The target is a Mov34/MPN/PAD-1 family protein from Bacteroidaceae, possibly a single domain of it.

Target sequence: MIYKDNIHNLSLEIDNKIVQEIQKQAFEALPNETGGFLVGKYSADNNTAIVSLVLTPVKIISGPTCFQRETEGMESVWDELYKEGLVYLGEWHSHPNGSSMYSVTDKKALTNIARSETVLINNPIMMIVSLSKKKINQMSAYYYNNGKIIEYERE

Its site combines strand residues F37, Y88, E91 and H93 with helical residues such as I61, W78 and Y82 and a loop carrying T118 and V119. The binder has 66 residues in three helices.

Starting sequence: SRERRIRAARLLAVAILYFIAYEGTPEQKEQARRILERAEELIREGARDPEEFESIKAEFLALMQQ

The predicted pose of the binder on its target:
């Protein structure tokens, strides 16, 4: 699945398998909102974000640190992510019984990440899945660029 | 390497920012902001202190599991 903005020449590639995992997690969390991180790589020209997996913040922090050998704190899942060159690309979250349009809170959250002088992410991505108990209503994808949130077009 | 440590510390900072935006109670968000300040300082200093990284990670993990 490809989301594209031809005006700024920025794209998001996300495999259907990962989309299905997002939808499954959104259904399982009902009636609560849920979400996680889009993790992967940028293309060589940095114009395409290529999603390889989704992770929750809890899973990033908790799971790998419980393994069998003593590690230098960065050799767990964090270290594996960096050994393979996987990075944060953005986030996703669900809107139960709502639209896939971003809220004021969503805009503030994404803007805070984009403006952080320490995390240095220029165009963080946000995917929003709208759903009910019965079905996925819509998925929309956005990114931050120069103080604005821009919606990709789905191909 | 230095780049790997900085990337790891940045991902931790992003996780804390996400928690502040979406998950914590008001009290948890305030604690998370203090943890975030430590992560940001660690990043500014080049992520050269692995004990501080582990301390930040452990404190944030404990907060997330409340």
């Amino acid at each position: 699945m490809i989301y594209k903005d031809n005006i700024h020449n920025l794209s998001l590639e996300i495999d259907n398998k990962i989309v299905q995992e997002i939808q499954k997690q959104a259904f399982e969390a009902l009636p609560n909102e849920t979400g996680g991180f889009l993790v992967g790589k940028y293309s060589a020209d940095n114009n395409t974000a290529i999603v390889s997996l989704v992770l929750t913040p809890v899973k990033i922090i908790s799971g790998p640190t419980c393994f069998q050998r003593e590690t230098e704190g960065m050799e767990s899942v964090w270290d594996e992510l960096y050994k393979e060159g996987l990075v944060y690309l953005g986030e996703w979250h669900s809107h139960p019984n709502g639209s896939s349009m971003y809220s004021v809170t969503d805009k503030k959250a994404l803007t805070n990440i984009a403006r952080s002088e320490t995390v240095l992410i220029n165009n963080p991505i946000m995917m929003i899945v709208s759903l009910s108990k019965k079905k996925i209503n819509q998925m929309s994808a956005y990114y931050y660029n120069n103080g604005k949130i821009i919606e990709y077009e789905r191909e | 390497s230095r780049e790997r440590r900085i990337r790891a510390a940045r991902l931790l900072a992003v996780a804390i920012l996400y928690f502040i935006a979406y998950e914590g109670t008001p009290e948890q968000k305030e604690q998370a902001r203090r943890i975030l300040e430590r992560a940001e300082e660690l990043i500014r200093e080049g992520a050269r202190d692995p004990e501080e990284f582990e301390s930040i990670k452990a404190e944030f993990l404990a907060l997330m599991q409340q």

Nothing here has been made or tested, and all structures and binding effects are predictions. Substitutions always refer to the binder, and the starting design is the first lead.

## Design 1: L61→V

Binder L61, in helix 3, rests against target I61 and S62. The predicted affinity with L61→V about equals that of the current lead, which stays. Valine reaches only target I61, suggesting that the S62 contact adds little.

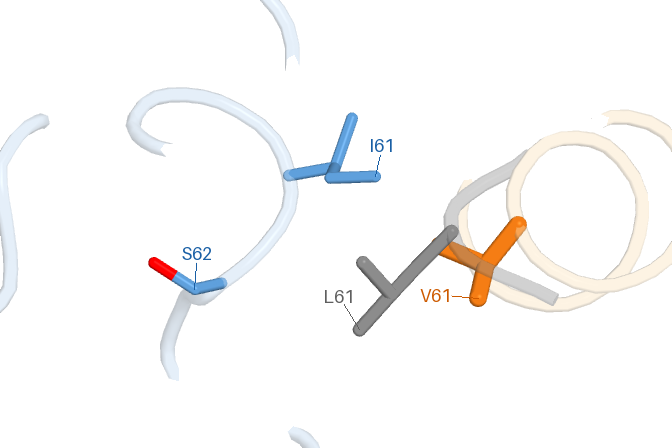
L61→V beside target I61 and S62, with the old side chain gray, the new one orange and target residues blue. Each close-up shows one of several predicted models, with close polar atoms joined by dashes; the discussion ignores those that don't recur across predictions.

## Design 2: L12→V, A21→F, E40→L

In helix 1, L12 touches target W78 and A21 touches target A109; E40, in helix 2, meets target T118. Relative to the current lead, these substitutions make the predicted interaction far weaker. No reliable binding arrangement emerges, and their effects cannot be separated.

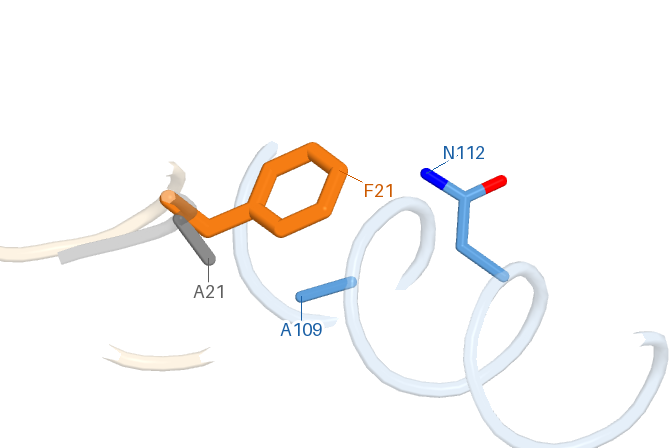
A21→F with target A109 and N112.

## Design 3: E40→Q

Here only E40, against target T118, changes. The computed outcome is strongly negative for binding, and the binder cannot be placed with confidence. Glutamine keeps the size but removes the charge, so the charge may matter, although the T118 contact does not explain why. Losing E40 could also account for design 2.

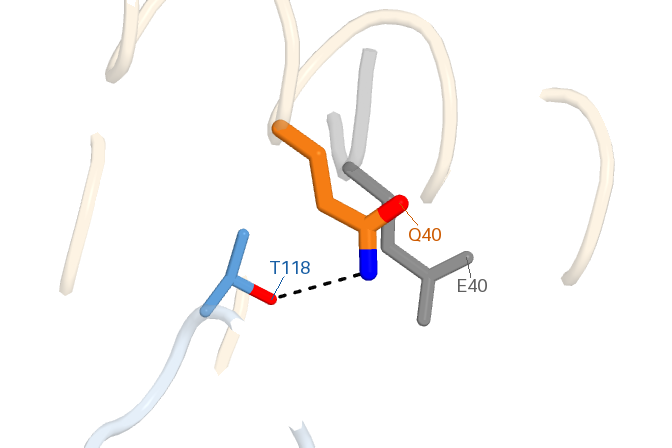
E40→Q with target T118.

## Design 4: K57→R

Binder K57, in helix 3, lies against target I61. With K57→R, the modelled interaction is reinforced, and this design becomes the current lead. Arginine keeps the packing and adds a hydrogen bond to the I61 backbone, probably helped by its longer reach and extra donor groups.

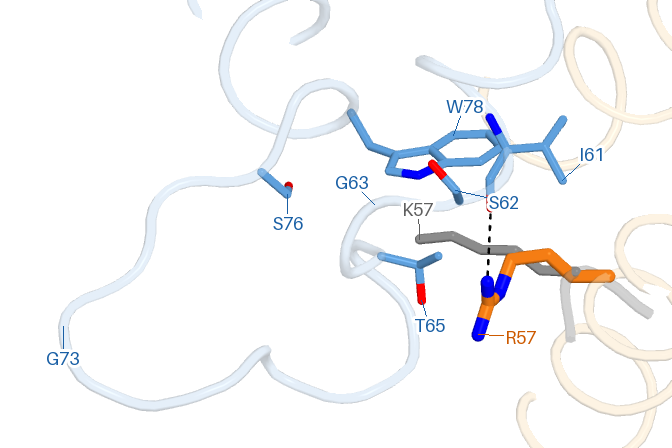
K57→R with target I61, G63 and W78.

## Design 5: E3→D, Y18→I, I43→R

In helix 1, E3 grazes target Y82, while Y18 lies across target F37, P57 and E91. I43, in helix 2, touches target T118. Swapped into the current lead, these changes severely impair predicted binding and leave no dependable model of the complex. Losing the broad tyrosine ring is one plausible cause, but it is not isolated.

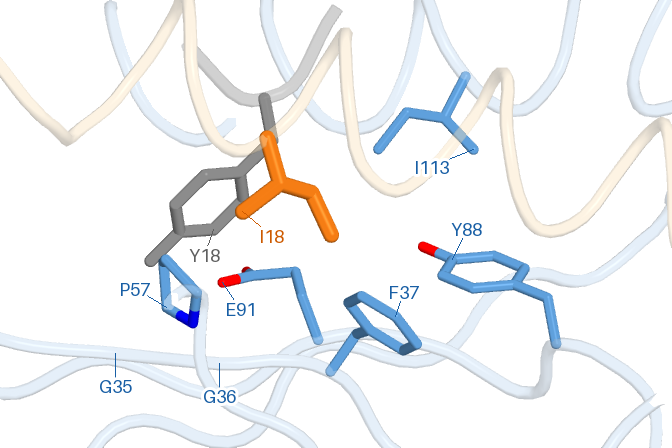
Y18→I with target F37, P57 and E91.

## Design 6: R4→G

R4, early in helix 1, forms a salt bridge with target D79 and packs against target C66 and Y82. Versus the current lead, the R4→G variant is predicted to be the weaker binder. Glycine only brushes Y82. The lost side-chain contacts may be responsible, as may glycine's tendency to loosen helices.

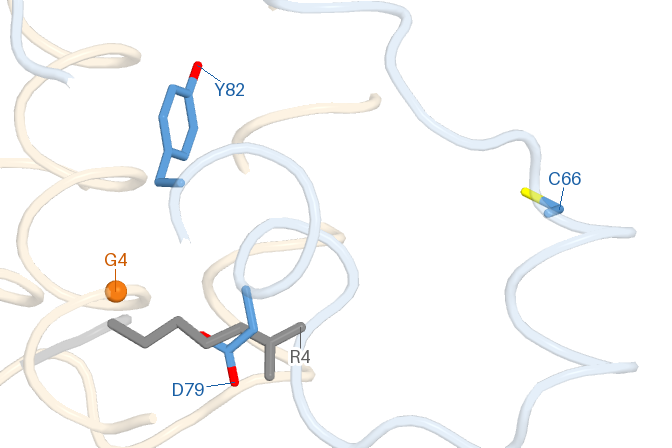
R4→G with target C66, D79 and Y82.

## Design 7: E54→Q

E54, in helix 3, hydrogen-bonds to target T65. The predicted affinity with E54→Q trails that of the current lead. The bond survives, and binder R57 gains another to the target G63 backbone, so these contacts do not explain the decline. The negative charge itself may be useful.

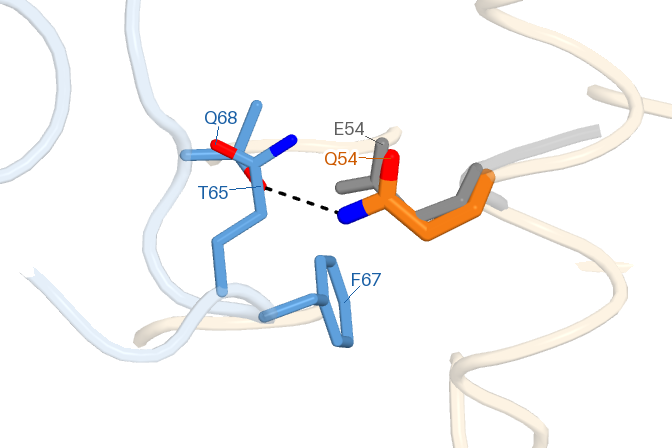
E54→Q with target T65, F67 and Q68.

## Design 8: R7→E, L11→I, E40→R

In helix 1, R7 touches target Y82 and hydrogen-bonds to the target L86 backbone, while L11 nestles among target F37, I60 and W78. E40 meets target T118. Relative to the current lead, the substitutions make the computed interaction much weaker, with no trustworthy placement. Removing E40's charge might suffice, so little is learned about the other positions.

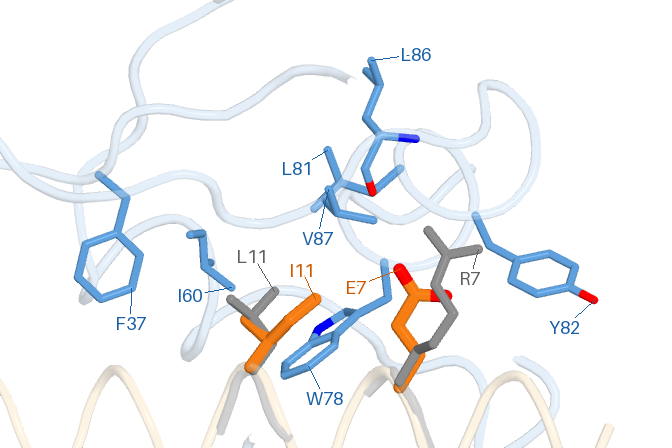
L11→I and R7→E, laid onto the earlier design's pose, with target F37, W78, Y82 and L86.

## Design 9: L11→T, E40→Q, I43→Q

L11 occupies the target's F37, I60 and W78 patch, and E40 and I43 both contact target T118. The computed outcome is heavily negative for binding, and the binder's position is unresolved. Polar replacements for leucine and isoleucine may weaken hydrophobic packing, but E40→Q alone had a similar effect in design 3.

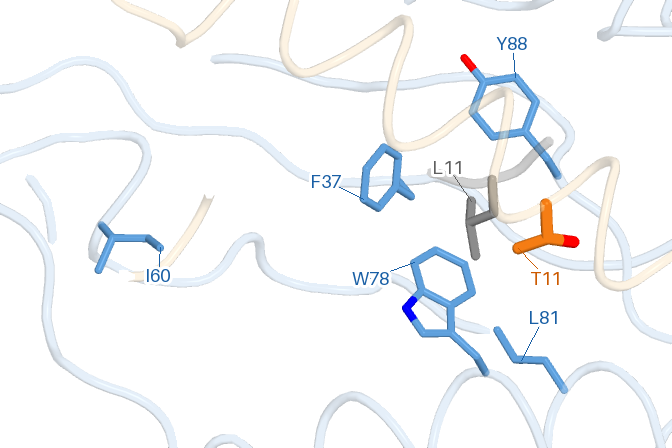
L11→T with target F37, I60 and W78.

## Design 10: M64→V

M64, near the end of helix 3, covers target P57 and V58. With M64→V, the predicted interaction is essentially undisturbed, and the lead stays. The shorter valine only skims target V58 and I61, so close packing here seems dispensable.

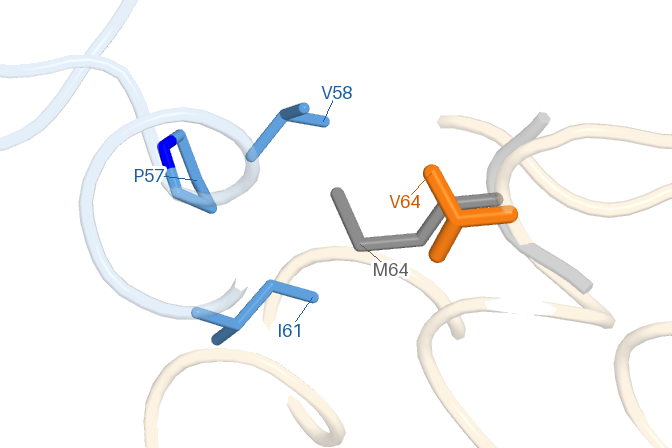
M64→V with target P57, V58 and I61.

## Design 11: R4→E, R7→A, V14→I

R4 pairs with target D79, R7 bonds to the target L86 backbone, and both touch target Y82. V14, midway along helix 1, contacts target F37, Y88 and V119. Swapped into the current lead, the changes scarcely alter predicted binding and are not kept.

E4 and A7 still touch Y82, although both polar links vanish and E4 sits near the like-charged D79. I14 additionally reaches target I121. Gains may offset losses, or packing and helix stability may matter more at position 4 than the salt bridge.

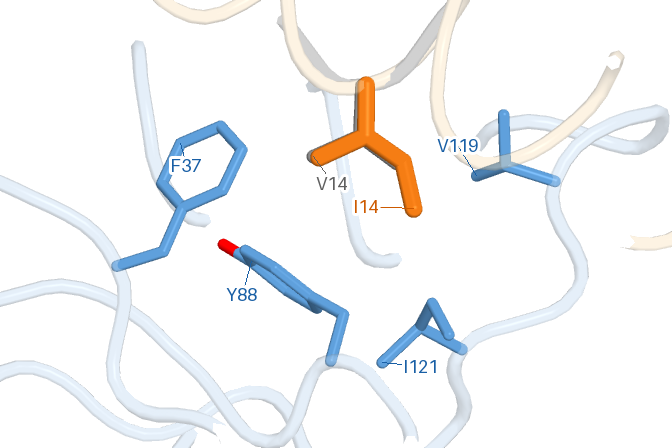
V14→I with target F37, Y88, V119 and I121.

## Design 12: P50→L

P50, in helix 3, leans on target F67. Versus the current lead, the P50→L variant is expected to bind more weakly. Leucine finds no lasting target contact. Proline's rigid ring may both fit F67 and help shape the start of the helix.

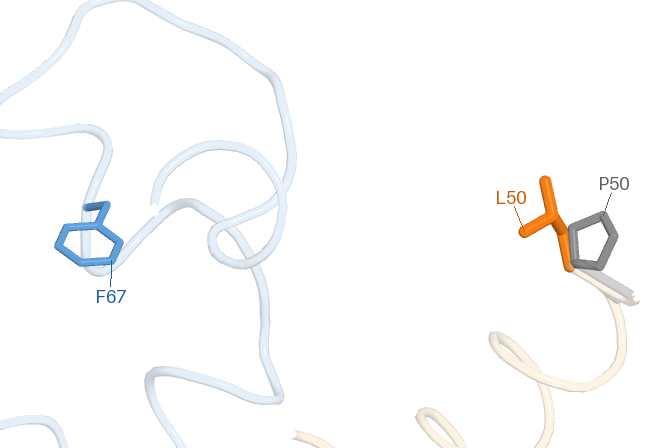
P50→L with target F67.

## Design 13: V14→I, A21→E, R38→Q

V14 contacts target F37, Y88 and V119, and A21 touches target A109. R38, in helix 2, has no persistent target contact. The predicted affinity conferred by these substitutions exceeds that of the current lead, and all three carry forward.

I14 keeps valine's partners, and Q38 still makes no steady contact. E21 extends to target K108, whose positive charge suits it, and hydrogen-bonds to target N112. Elsewhere, binder E54 gains a salt bridge to target R69, though binder R57 also nears that positive charge. Binder L12 gains target I61, while R10, L11 and Y22 lose contacts with target L120, F37 and E91, respectively. E21 is a plausible contributor, but no variant isolates it.

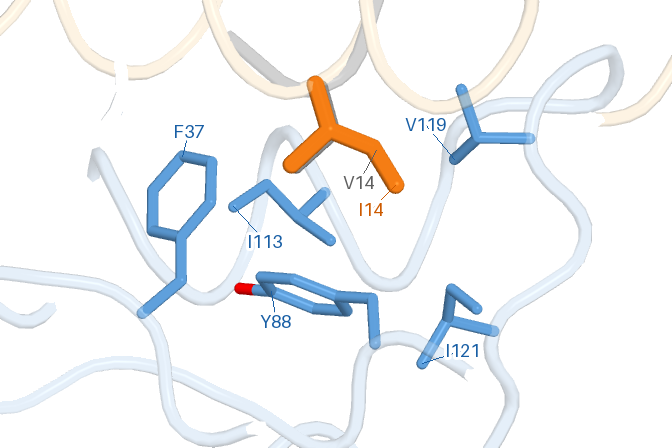
V14→I with target F37, Y88 and V119.

## Design 14: R4→Y, Y22→T, F53→W

R4 pairs with target D79. Y22, in helix 1, touches target H93 and A109 and hydrogen-bonds to target D106. F53, in helix 3, meets target W78. Relative to the current lead, the substitutions make the modelled interaction far weaker.

Y4 packs on target W78 and Y82 without a salt bridge, W53 retains W78, and T22 merely grazes A109. Binder E54 also loses target R69. Threonine's short reach is a likely factor, though the other changes may contribute.

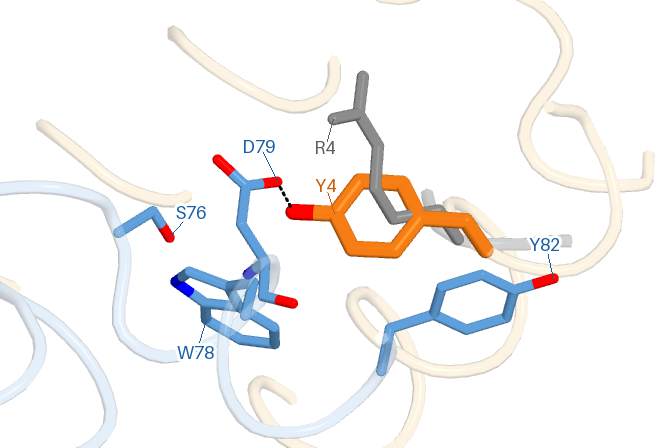
R4→Y with target W78, D79 and Y82.

## Design 15: L11→E, Y18→F, R57→L

L11 contacts target I60 and W78, Y18 spans target F37, P57 and E91, and binder R57 bonds to the target I61 backbone. The computed outcome is sharply negative for binding, with no credible complex. A charge in a hydrophobic patch, the missing hydroxyl or the lost hydrogen-bond donor could each be responsible.

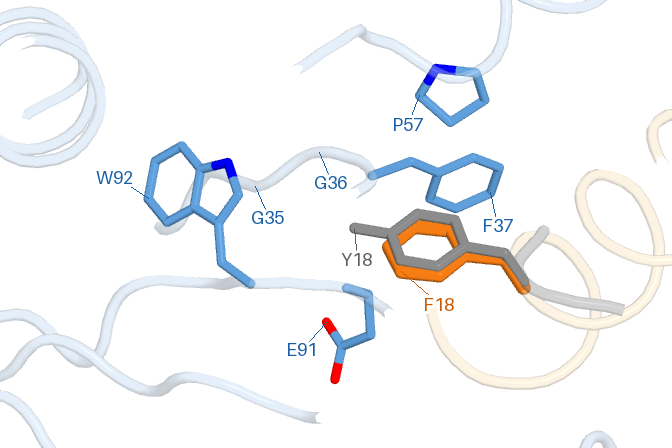
Y18→F with target F37, P57 and E91.

## Design 16: L42→F

L42, in helix 2, makes no stable target contact. With L42→F, the predicted interaction is practically undisturbed, and the lead stays. Phenylalanine also remains off the interface, and the small contact shifts elsewhere apparently balance out.

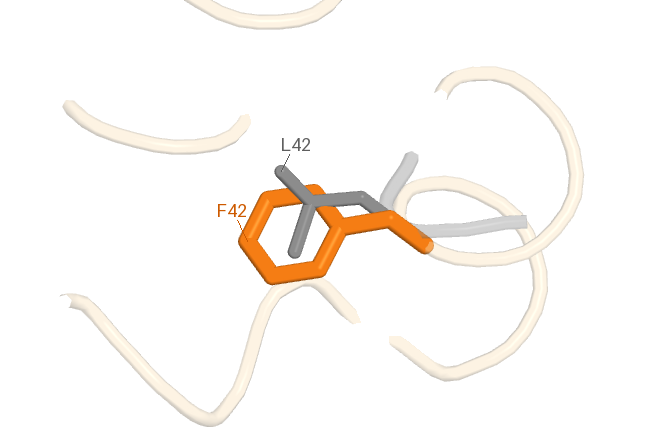
L42→F, with no target residue close enough to draw.

## What the predictions favor

Design 13 is the best overall, carrying V14→I, A21→E, R38→Q and K57→R. Its interface is confidently modelled, and its predicted binding far exceeds the starting design's.

Final sequence: SRERRIRAARLLAIAILYFIEYEGTPEQKEQARRILEQAEELIREGARDPEEFESIRAEFLALMQQ

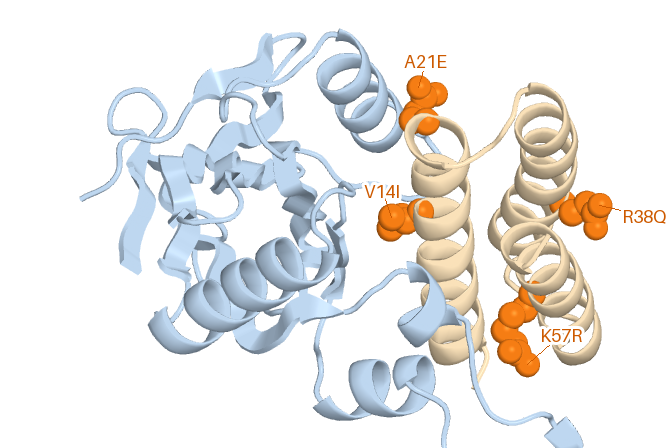
The final complex, with the target pale blue, the binder pale orange and changed side chains as orange spheres.

The predictions favor a hydrophobic face on helix 1, with L11 against target I60 and W78 and isoleucine or valine at 14 against target F37, Y88 and V119. Binder Y18 covers target F37 and P57, while Y22 and E21 reach target D106 and N112. These preferences are tentative because the positions changed only in groups.

Single substitutions give firmer guidance: glutamate at binder positions 40 and 54, proline at 50 against target F67, and arginine at 57 to bond with the target I61 backbone. Binder positions 61 and 64 tolerate valine, and 42 tolerates phenylalanine. The predictions argue against neutralizing E40 or E54, placing glycine at 4 or replacing P50 with leucine and, less certainly, against polar residues at 11 or smaller ones at 18 and 22.